# Fitting a nanobody to a putative Se/S carrier domain

A methionine on one of the target's helices lies at the heart of this binding site, with a strand running nearby. The target is a putative Se/S carrier protein-like domain-containing protein from Bacillota, possibly just one domain of it, and the binder is a nanobody. All structures here are predicted, and all outcomes are computed from their interfaces rather than measured.

Target sequence: MCFYVSSVTNAMRGKAVLEQNRICSYISRSTDDTIKNGCGYCLLVTSDFEKAEALLRSVGIRIRGSKQMNDAL

Starting nanobody: QVQLQESGGGLVQAGDSLRLSCTTSGSPLSSMYVGWFRQAPGEEREFGASIFSESGPEYADSVKGRFTISRDNAKNTVYLQMNSLKAEDTAVYYCAALGEVRDNRNHLKLYWGQGTQVTVSS

Predicted complex (target, then binder):
């Protein structure tokens, strides 16, 4: 599951909170089509998607969109 | 492999200033997003400030106007100038860097330093 965020700062914040809660994630540059406001970042979460989303929102990270990914990386 | 080393922490009184340093190795500082996070006892790690070569620095609202982030690319060092320190600024301060990994997926890796303790007594 890819959670789109609009800034590198929010990508770093998101990964930090997920790591502290033992949820595996990766940050990648958004080369995909979902966000129209220029370059963005994907916070790629490999499991626990509902918990991950709740954690990101609990620290005030705005999720601009999400996409299910087949790449389990 | 990127490595980060923080320094400059210590015990100070409210109203004092400190300057933290984060020295990077393994990749040019100019190619990375570098920032400072902090973690108070019993709290989650929170964002403080960040800098990238193409855009100006960003600050959390709790530190805006008091903290200044800067960098010296020749020394591969990022600085955090902390002024008007308050007891609530007491935390372990971590340097964090976001840089590319060498795989084919264009994933970015978040690197952390060991942390430096800042204690502000009132």
């Amino acid at each position: 599951m890819c959670f789109y965020v609009s800034s590198v700062t929010n990508a770093m914040r998101g990964k930090a909170v997920l790591e502290q809660n033992r949820i595996c994630s990766y940050i990648s540059r958004s080369t995909d089509d979902t966000i129209k406001n220029g370059c963005g970042y994907c916070l790629l979460v490999t499991s626990d998607f509902e918990k991950a989303e709740a954690l990101l929102r609990s620290v005030g990270i705005r999720i601009r969109g999400s996409k299910q990914m087949n790449d389990a990386l | 492999q990127v490595q980060l080393q923080e320094s400059g922490g210590g015990l100070v009184q409210a109203g004092d200033s400190l300057r933290l340093s984060c020295t990077t190795s393994g990749s040019p500082l100019s190619s990375m997003y570098v920032g400072w996070f902090r973690q108070a006892p019993g709290e989650e790690r929170e964002f403080g400030a960040s800098i990238f070569s193409e855009s100006g620095p960003e600050y959390a609202d709790s530190v805006k106007g008091r903290f200044t982030i800067s960098r010296d690319n020749a020394k591969n060092t990022v600085y955090l100038q902390m002024n008007s320190l308050k007891a609530e600024d007491t935390a372990v301060y971590y340097c964090a860097a976001l840089g590319e990994v060498r795989d084919n997926r264009n994933h970015l890796k978040l690197y952390w330093g060991q942390g430096t303790q800042v204690t502000v007594s009132s």

Numbering is sequential along each chain rather than by an antibody scheme. Residues belong to the nanobody unless labelled as the target's. Each design is made from, and compared with, the reference: the best design so far.

## Design 1: E58→Q + L108→V

This pair is predicted to be damaging. In the reference, E58 in CDR2 hydrogen-bonds to target T9, while L108 in CDR3 pairs its backbone with target I27 and rests against target I27, R29 and Y41. Shorter valine may fill that space poorly, but the mutant cannot be placed reliably. The starting nanobody remains the reference.

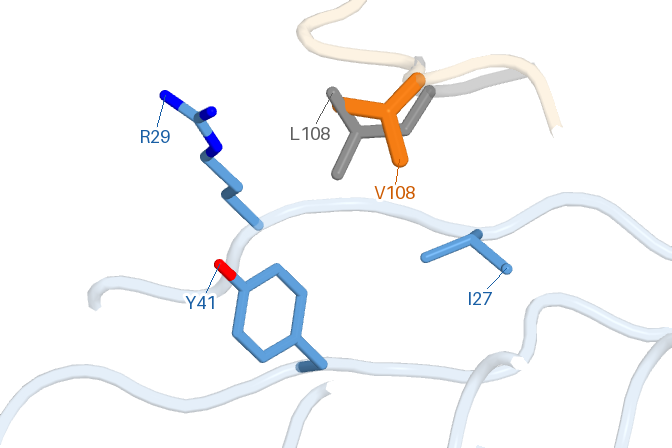
L108→V beside target I27, R29 and Y41, with the old side chain gray, the new one orange and the target's residues blue. Dashes in these pictures mark polar contacts in a single prediction; the text goes by what most predictions agree on, which may be fewer bonds.

## Design 2: Y33→A + H107→W

Predicted binding is stronger. In CDR1, alanine keeps the contact with target V8 but gives up tyrosine's hydrogen bond to target Y41. H107 only grazes the target, whereas tryptophan's broader ring lies against target Y26 and L73, plausibly burying more surface. F37 and L110 also reach target A16, and E58 trades its hydrogen bond for packing. Both mutations enter the reference.

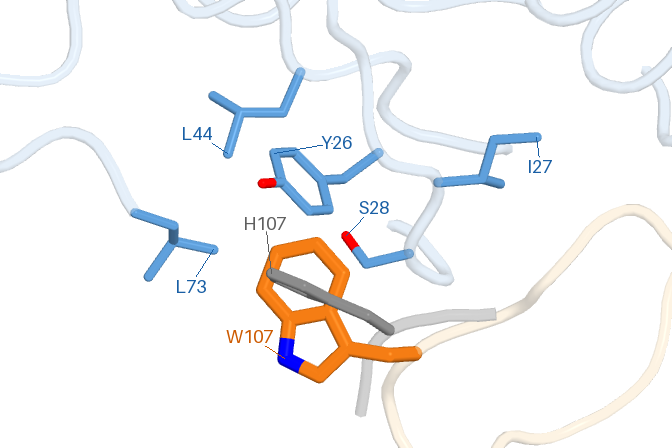
H107→W with target Y26, I27, S28, L44 and L73.

## Design 3: F52→D + E58→Y + W107→R

These mutations are predicted to be tolerated. In CDR2, D52 still meets target V8 and Y58 still meets target T9. R107 keeps target Y26 but loses target L73, and L110 leaves target M12. Arginine's long chain may partly replace the ring. The reference stands.

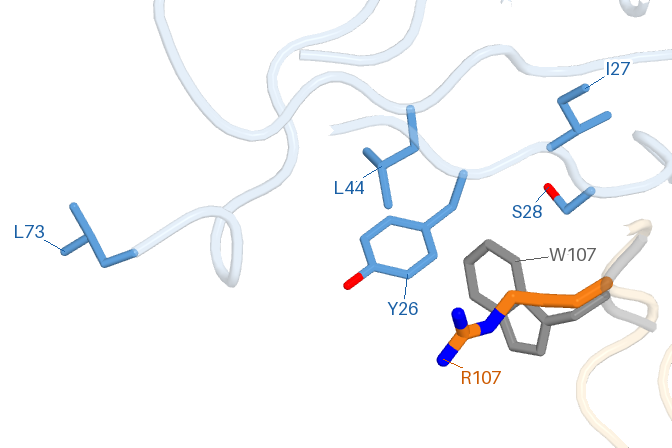
W107→R with target Y26, I27, S28, L44 and L73.

## Design 4: V34→M + F52→W + L110→M

The combination is predicted to stabilize the complex. Position 34 in CDR1 still only brushes target M12, and W52 offers target V8 a larger ring. M110 in CDR3 holds target M12 and K15 but releases target A16. Closer hydrophobic fit is a possible cause, though no single mutation can be credited. This becomes the reference.

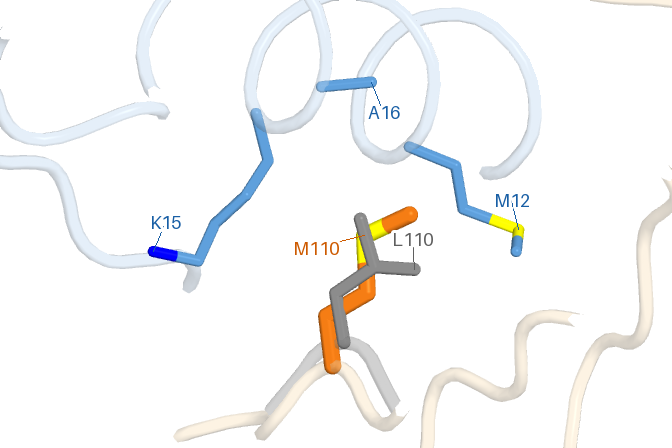
L110→M with target M12, K15 and A16.

## Design 5: M32→L + W52→L + L98→T

Predicted binding is much weaker. Position 32 stays clear of the target, and L52 retains target V8. In CDR3, L98 spans target M12 and I27, but smaller, more polar threonine reaches only the methionine. Also lost are N106's backbone bond to target R29, W107's contact with target I27 and W112's hydrogen bond to target E19, suggesting a wider loosening. The design is dropped.

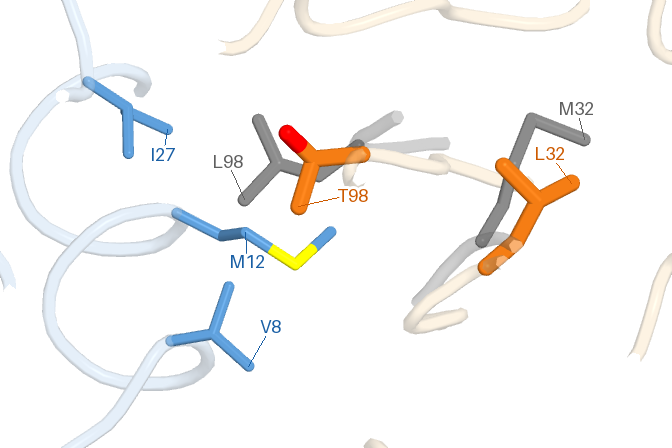
L98→T and M32→L with target V8, M12 and I27.

## Design 6: P57→T + D103→Y

This pair is predicted to be advantageous. Neither position 57 in CDR2 nor 103 in CDR3 holds a lasting target contact, before or after, so the contacts do not explain the gain. Both mutations join the reference.

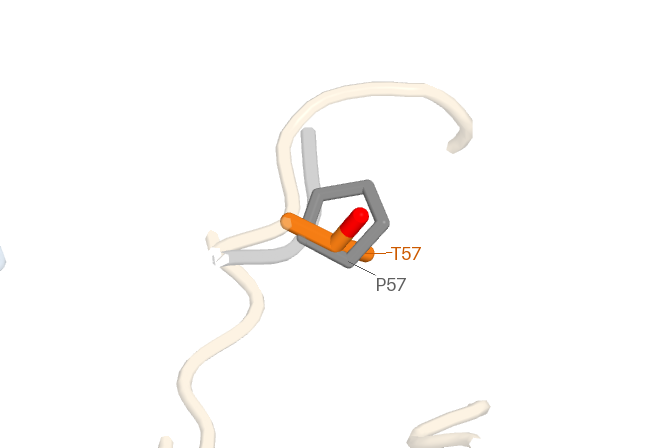
P57→T, with no target residue close enough to draw.

## Design 7: E54→S + E58→D

Predicted binding is essentially unchanged. Position 54 in CDR2 stays off the interface. The shorter D58 adds a hydrogen bond to target T9, while S50 stops nestling against that threonine, perhaps an even trade. The reference is kept.

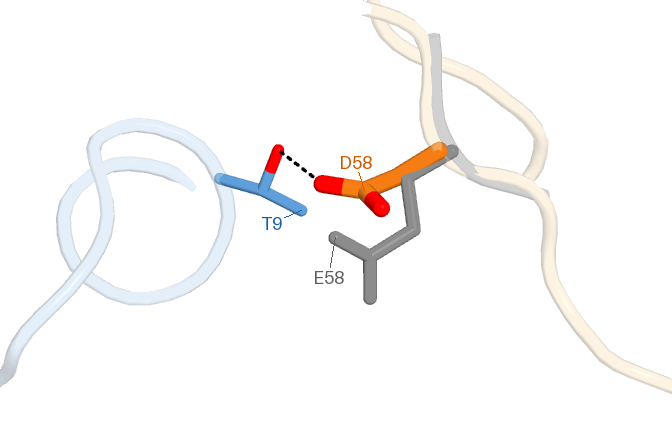
E58→D beside target T9.

## Design 8: L98→D + R105→Y + N106→D

These CDR3 mutations are predicted to destabilize the complex severely. No dependable binding arrangement emerges. In the reference, R105 skims target R29 and N106 bonds to its backbone. Aspartate at 98 would put a charge against the hydrophobic target M12 and I27, a likely but unisolated cost. None is retained.

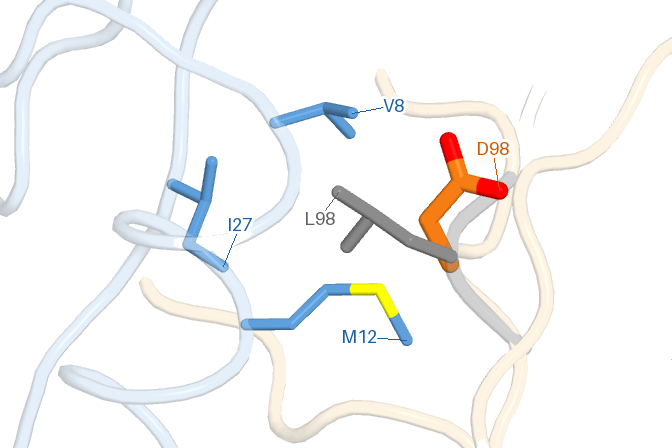
L98→D laid onto the reference's pose, with target V8, M12 and I27.

## Design 9: S31→N + E58→D

The mutations are predicted to be tolerated, without improving on the reference. Position 31 in CDR1 remains out of contact. Again D58 gains a hydrogen bond to target T9 as S50 loses its packing there.

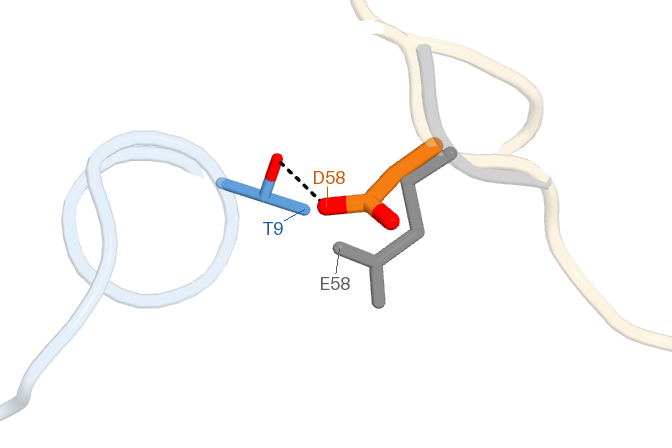
E58→D next to target T9.

## Design 10: G99→E + R102→S

Little changes in predicted binding, and the reference stays. Neither CDR3 position engages the target consistently in either form, although L108 shifts its contact from target R29 to target S28.

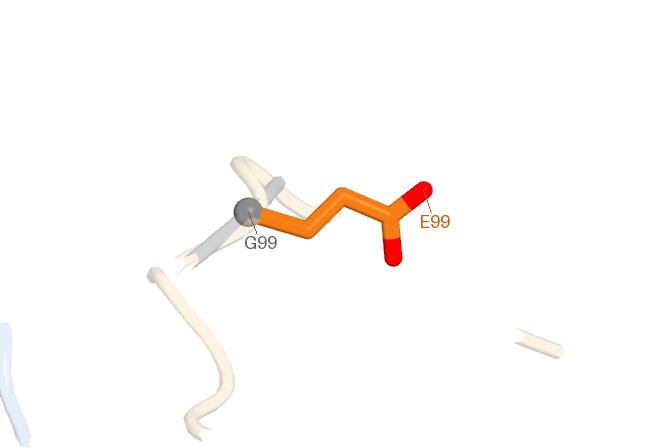
G99→E, with no target residue near enough to show.

## Design 11: S31→N + M32→L

This CDR1 pair is predicted to be neutral and is not adopted. Both positions remain without stable target contacts. That tolerance suggests that the loss in design 5 came from position 52 or 98 rather than 32.

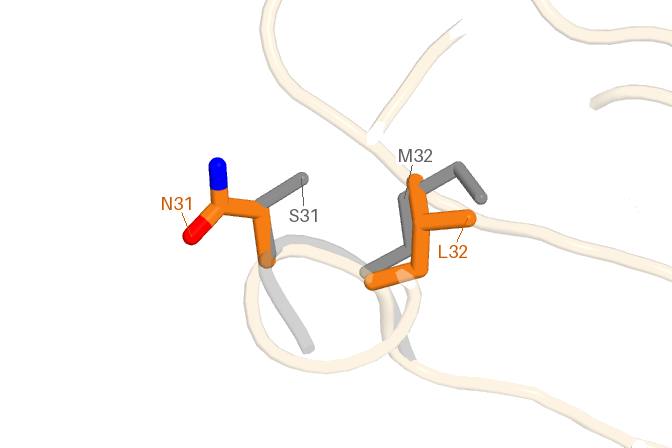
S31→N and M32→L, with no target residue in drawing range.

## Design 12: G56→D + G99→E

Predicted binding is weaker, so the reference holds. Neither position settles against the target, and L108's added contact with target S28 does not explain the loss. Since G99→E is tolerated in design 10, suspicion falls on position 56, where CDR2 may need glycine's backbone freedom.

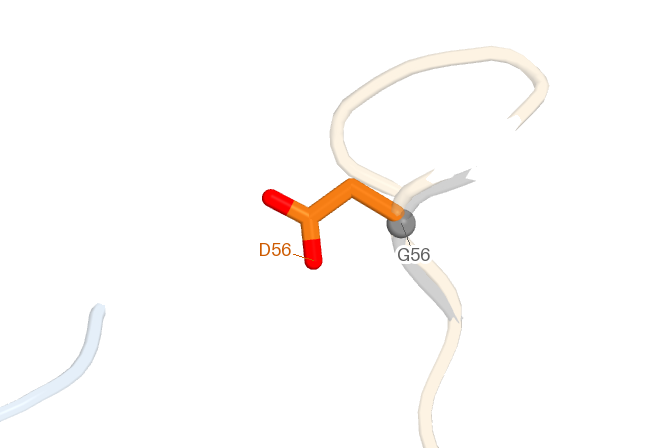
G56→D, with no target residue nearby to draw.

## Design 13: G35→W + W52→A

The pair is predicted to be highly damaging, and the nanobody's placement becomes uncertain. G35 in CDR1 lies just within reach of target M12, so tryptophan may crowd that spot. Alanine meanwhile removes the ring covering target V8. Both are discarded.

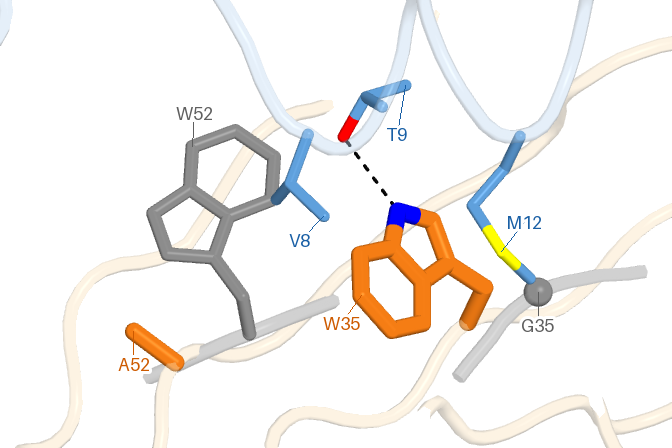
G35→W and W52→A with target V8, T9 and M12.

## Design 14: S50→R + L108→P

Predicted binding is far weaker, with no trustworthy model of the complex. S50 in CDR2 fits against target T9 and hydrogen-bonds to it, probably leaving little room for arginine. Proline lacks an amide hydrogen and restricts the backbone, which could disrupt pairing with target I27. The reference is unchanged.

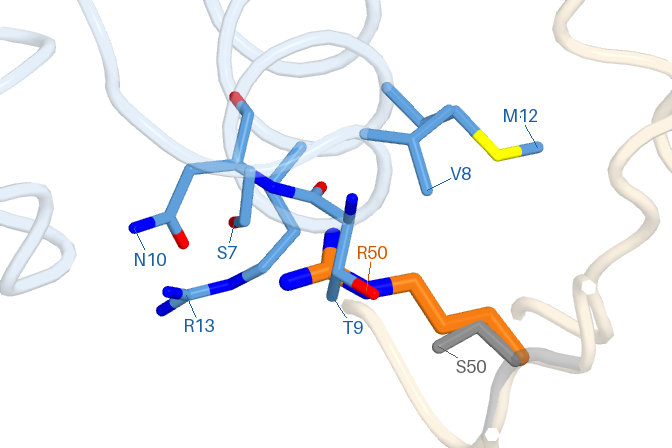
S50→R laid onto the reference's pose, with target S7, V8, T9, N10, M12 and R13.

## Design 15: M34→W + R105→E + L108→I

This set is predicted to destabilize the complex and is not kept. W34 still only brushes target M12, and E105 loses its faint contact with target R29 despite the opposite charge. I108 preserves the backbone bond but exchanges target R29 for target S28, while W107 leaves target I27. Isoleucine's earlier branching may suit this strand less well.

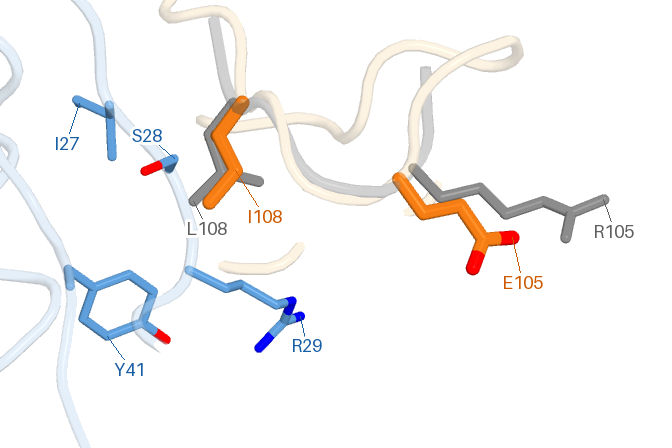
L108→I and R105→E with target I27, S28, R29 and Y41.

## Design 16: W52→S + L108→Y

These mutations are predicted to be damaging. Small S52 scarcely reaches target V8. Y108 keeps leucine's contacts and adds target S28, but E100 loses its salt bridge to target R29. The extra contact apparently cannot offset those losses, and the reference stands.

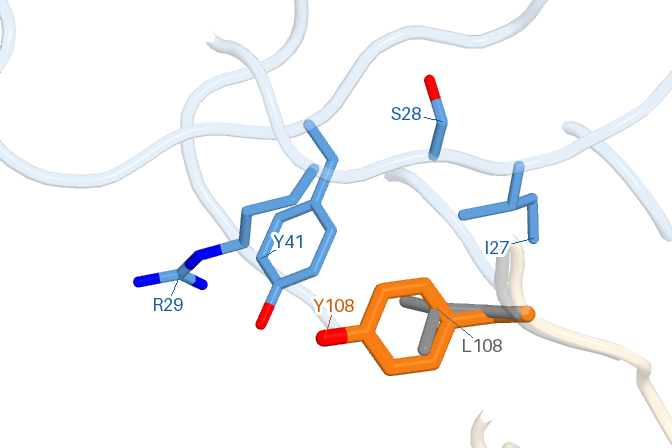
L108→Y with target I27, S28, R29 and Y41.

## Design 17: S31→N + E58→Y

Predicted binding stays level, leaving the reference in place. N31 makes no lasting contact, and Y58 leans on target T9 as glutamate does, suggesting that position 58 needs no charge.

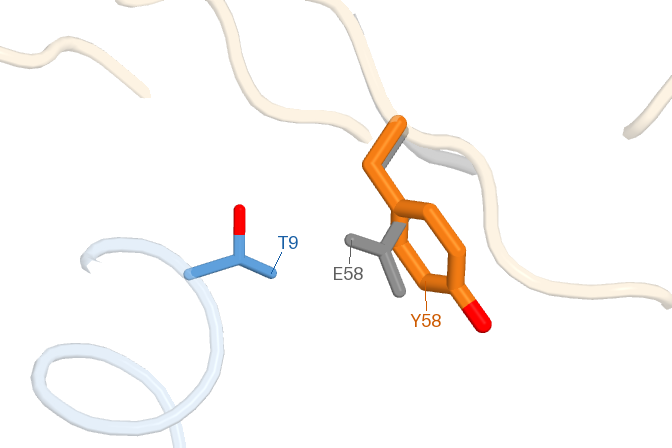
E58→Y beside target T9.

## Design 18: S50→H + N106→R

The pair is predicted to destabilize the complex strongly and is set aside. H50 contacts target T9 and M12 but loses serine's hydrogen bond, although E58 gains one to target T9. R106 loses the backbone bond to target R29 and only skims the strand. Crowding at 50 or repulsion between the arginines could be responsible.

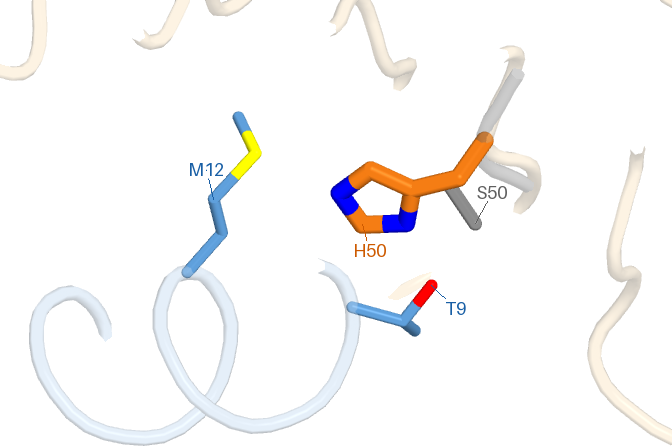
S50→H with target T9 and M12.

## Y33→A + V34→M + F52→W + P57→T + D103→Y + H107→W + L110→M

Design 6 is the best overall, combining its mutations with those of designs 2 and 4. Its predicted binding is much stronger than the starting nanobody's, and its interface is modelled with moderate confidence.

Final nanobody: QVQLQESGGGLVQAGDSLRLSCTTSGSPLSSMAMGWFRQAPGEEREFGASIWSESGTEYADSVKGRFTISRDNAKNTVYLQMNSLKAEDTAVYYCAALGEVRYNRNWLKMYWGQGTQVTVSS

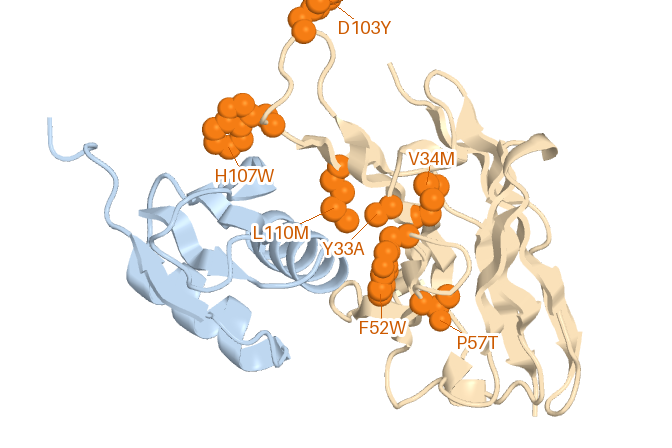
The whole final complex, with the target pale blue, the nanobody pale orange and side chains that differ from the start as orange spheres.

On the target's helical face, the predictions favor hydrophobic cover: F37, L98 and M110 around target M12, F47 against target T9 and R13, and A33 and W52 at target V8. Small, polar S50 suits target T9, and W112 hydrogen-bonds to target E19. Position 58 accepts glutamate, aspartate or tyrosine.

Along the target's strand, they favor a large side chain at 107 against target Y26, leucine at 108, backbone bonds from N106 and L108 to target R29 and I27, and E100's salt bridge to target R29.

Because mutations come in groups, the cautions are inferences. The predictions argue against polar residues at 98, bulk at 35 or 50, very small residues at 52, and replacing G56, N106 or L108.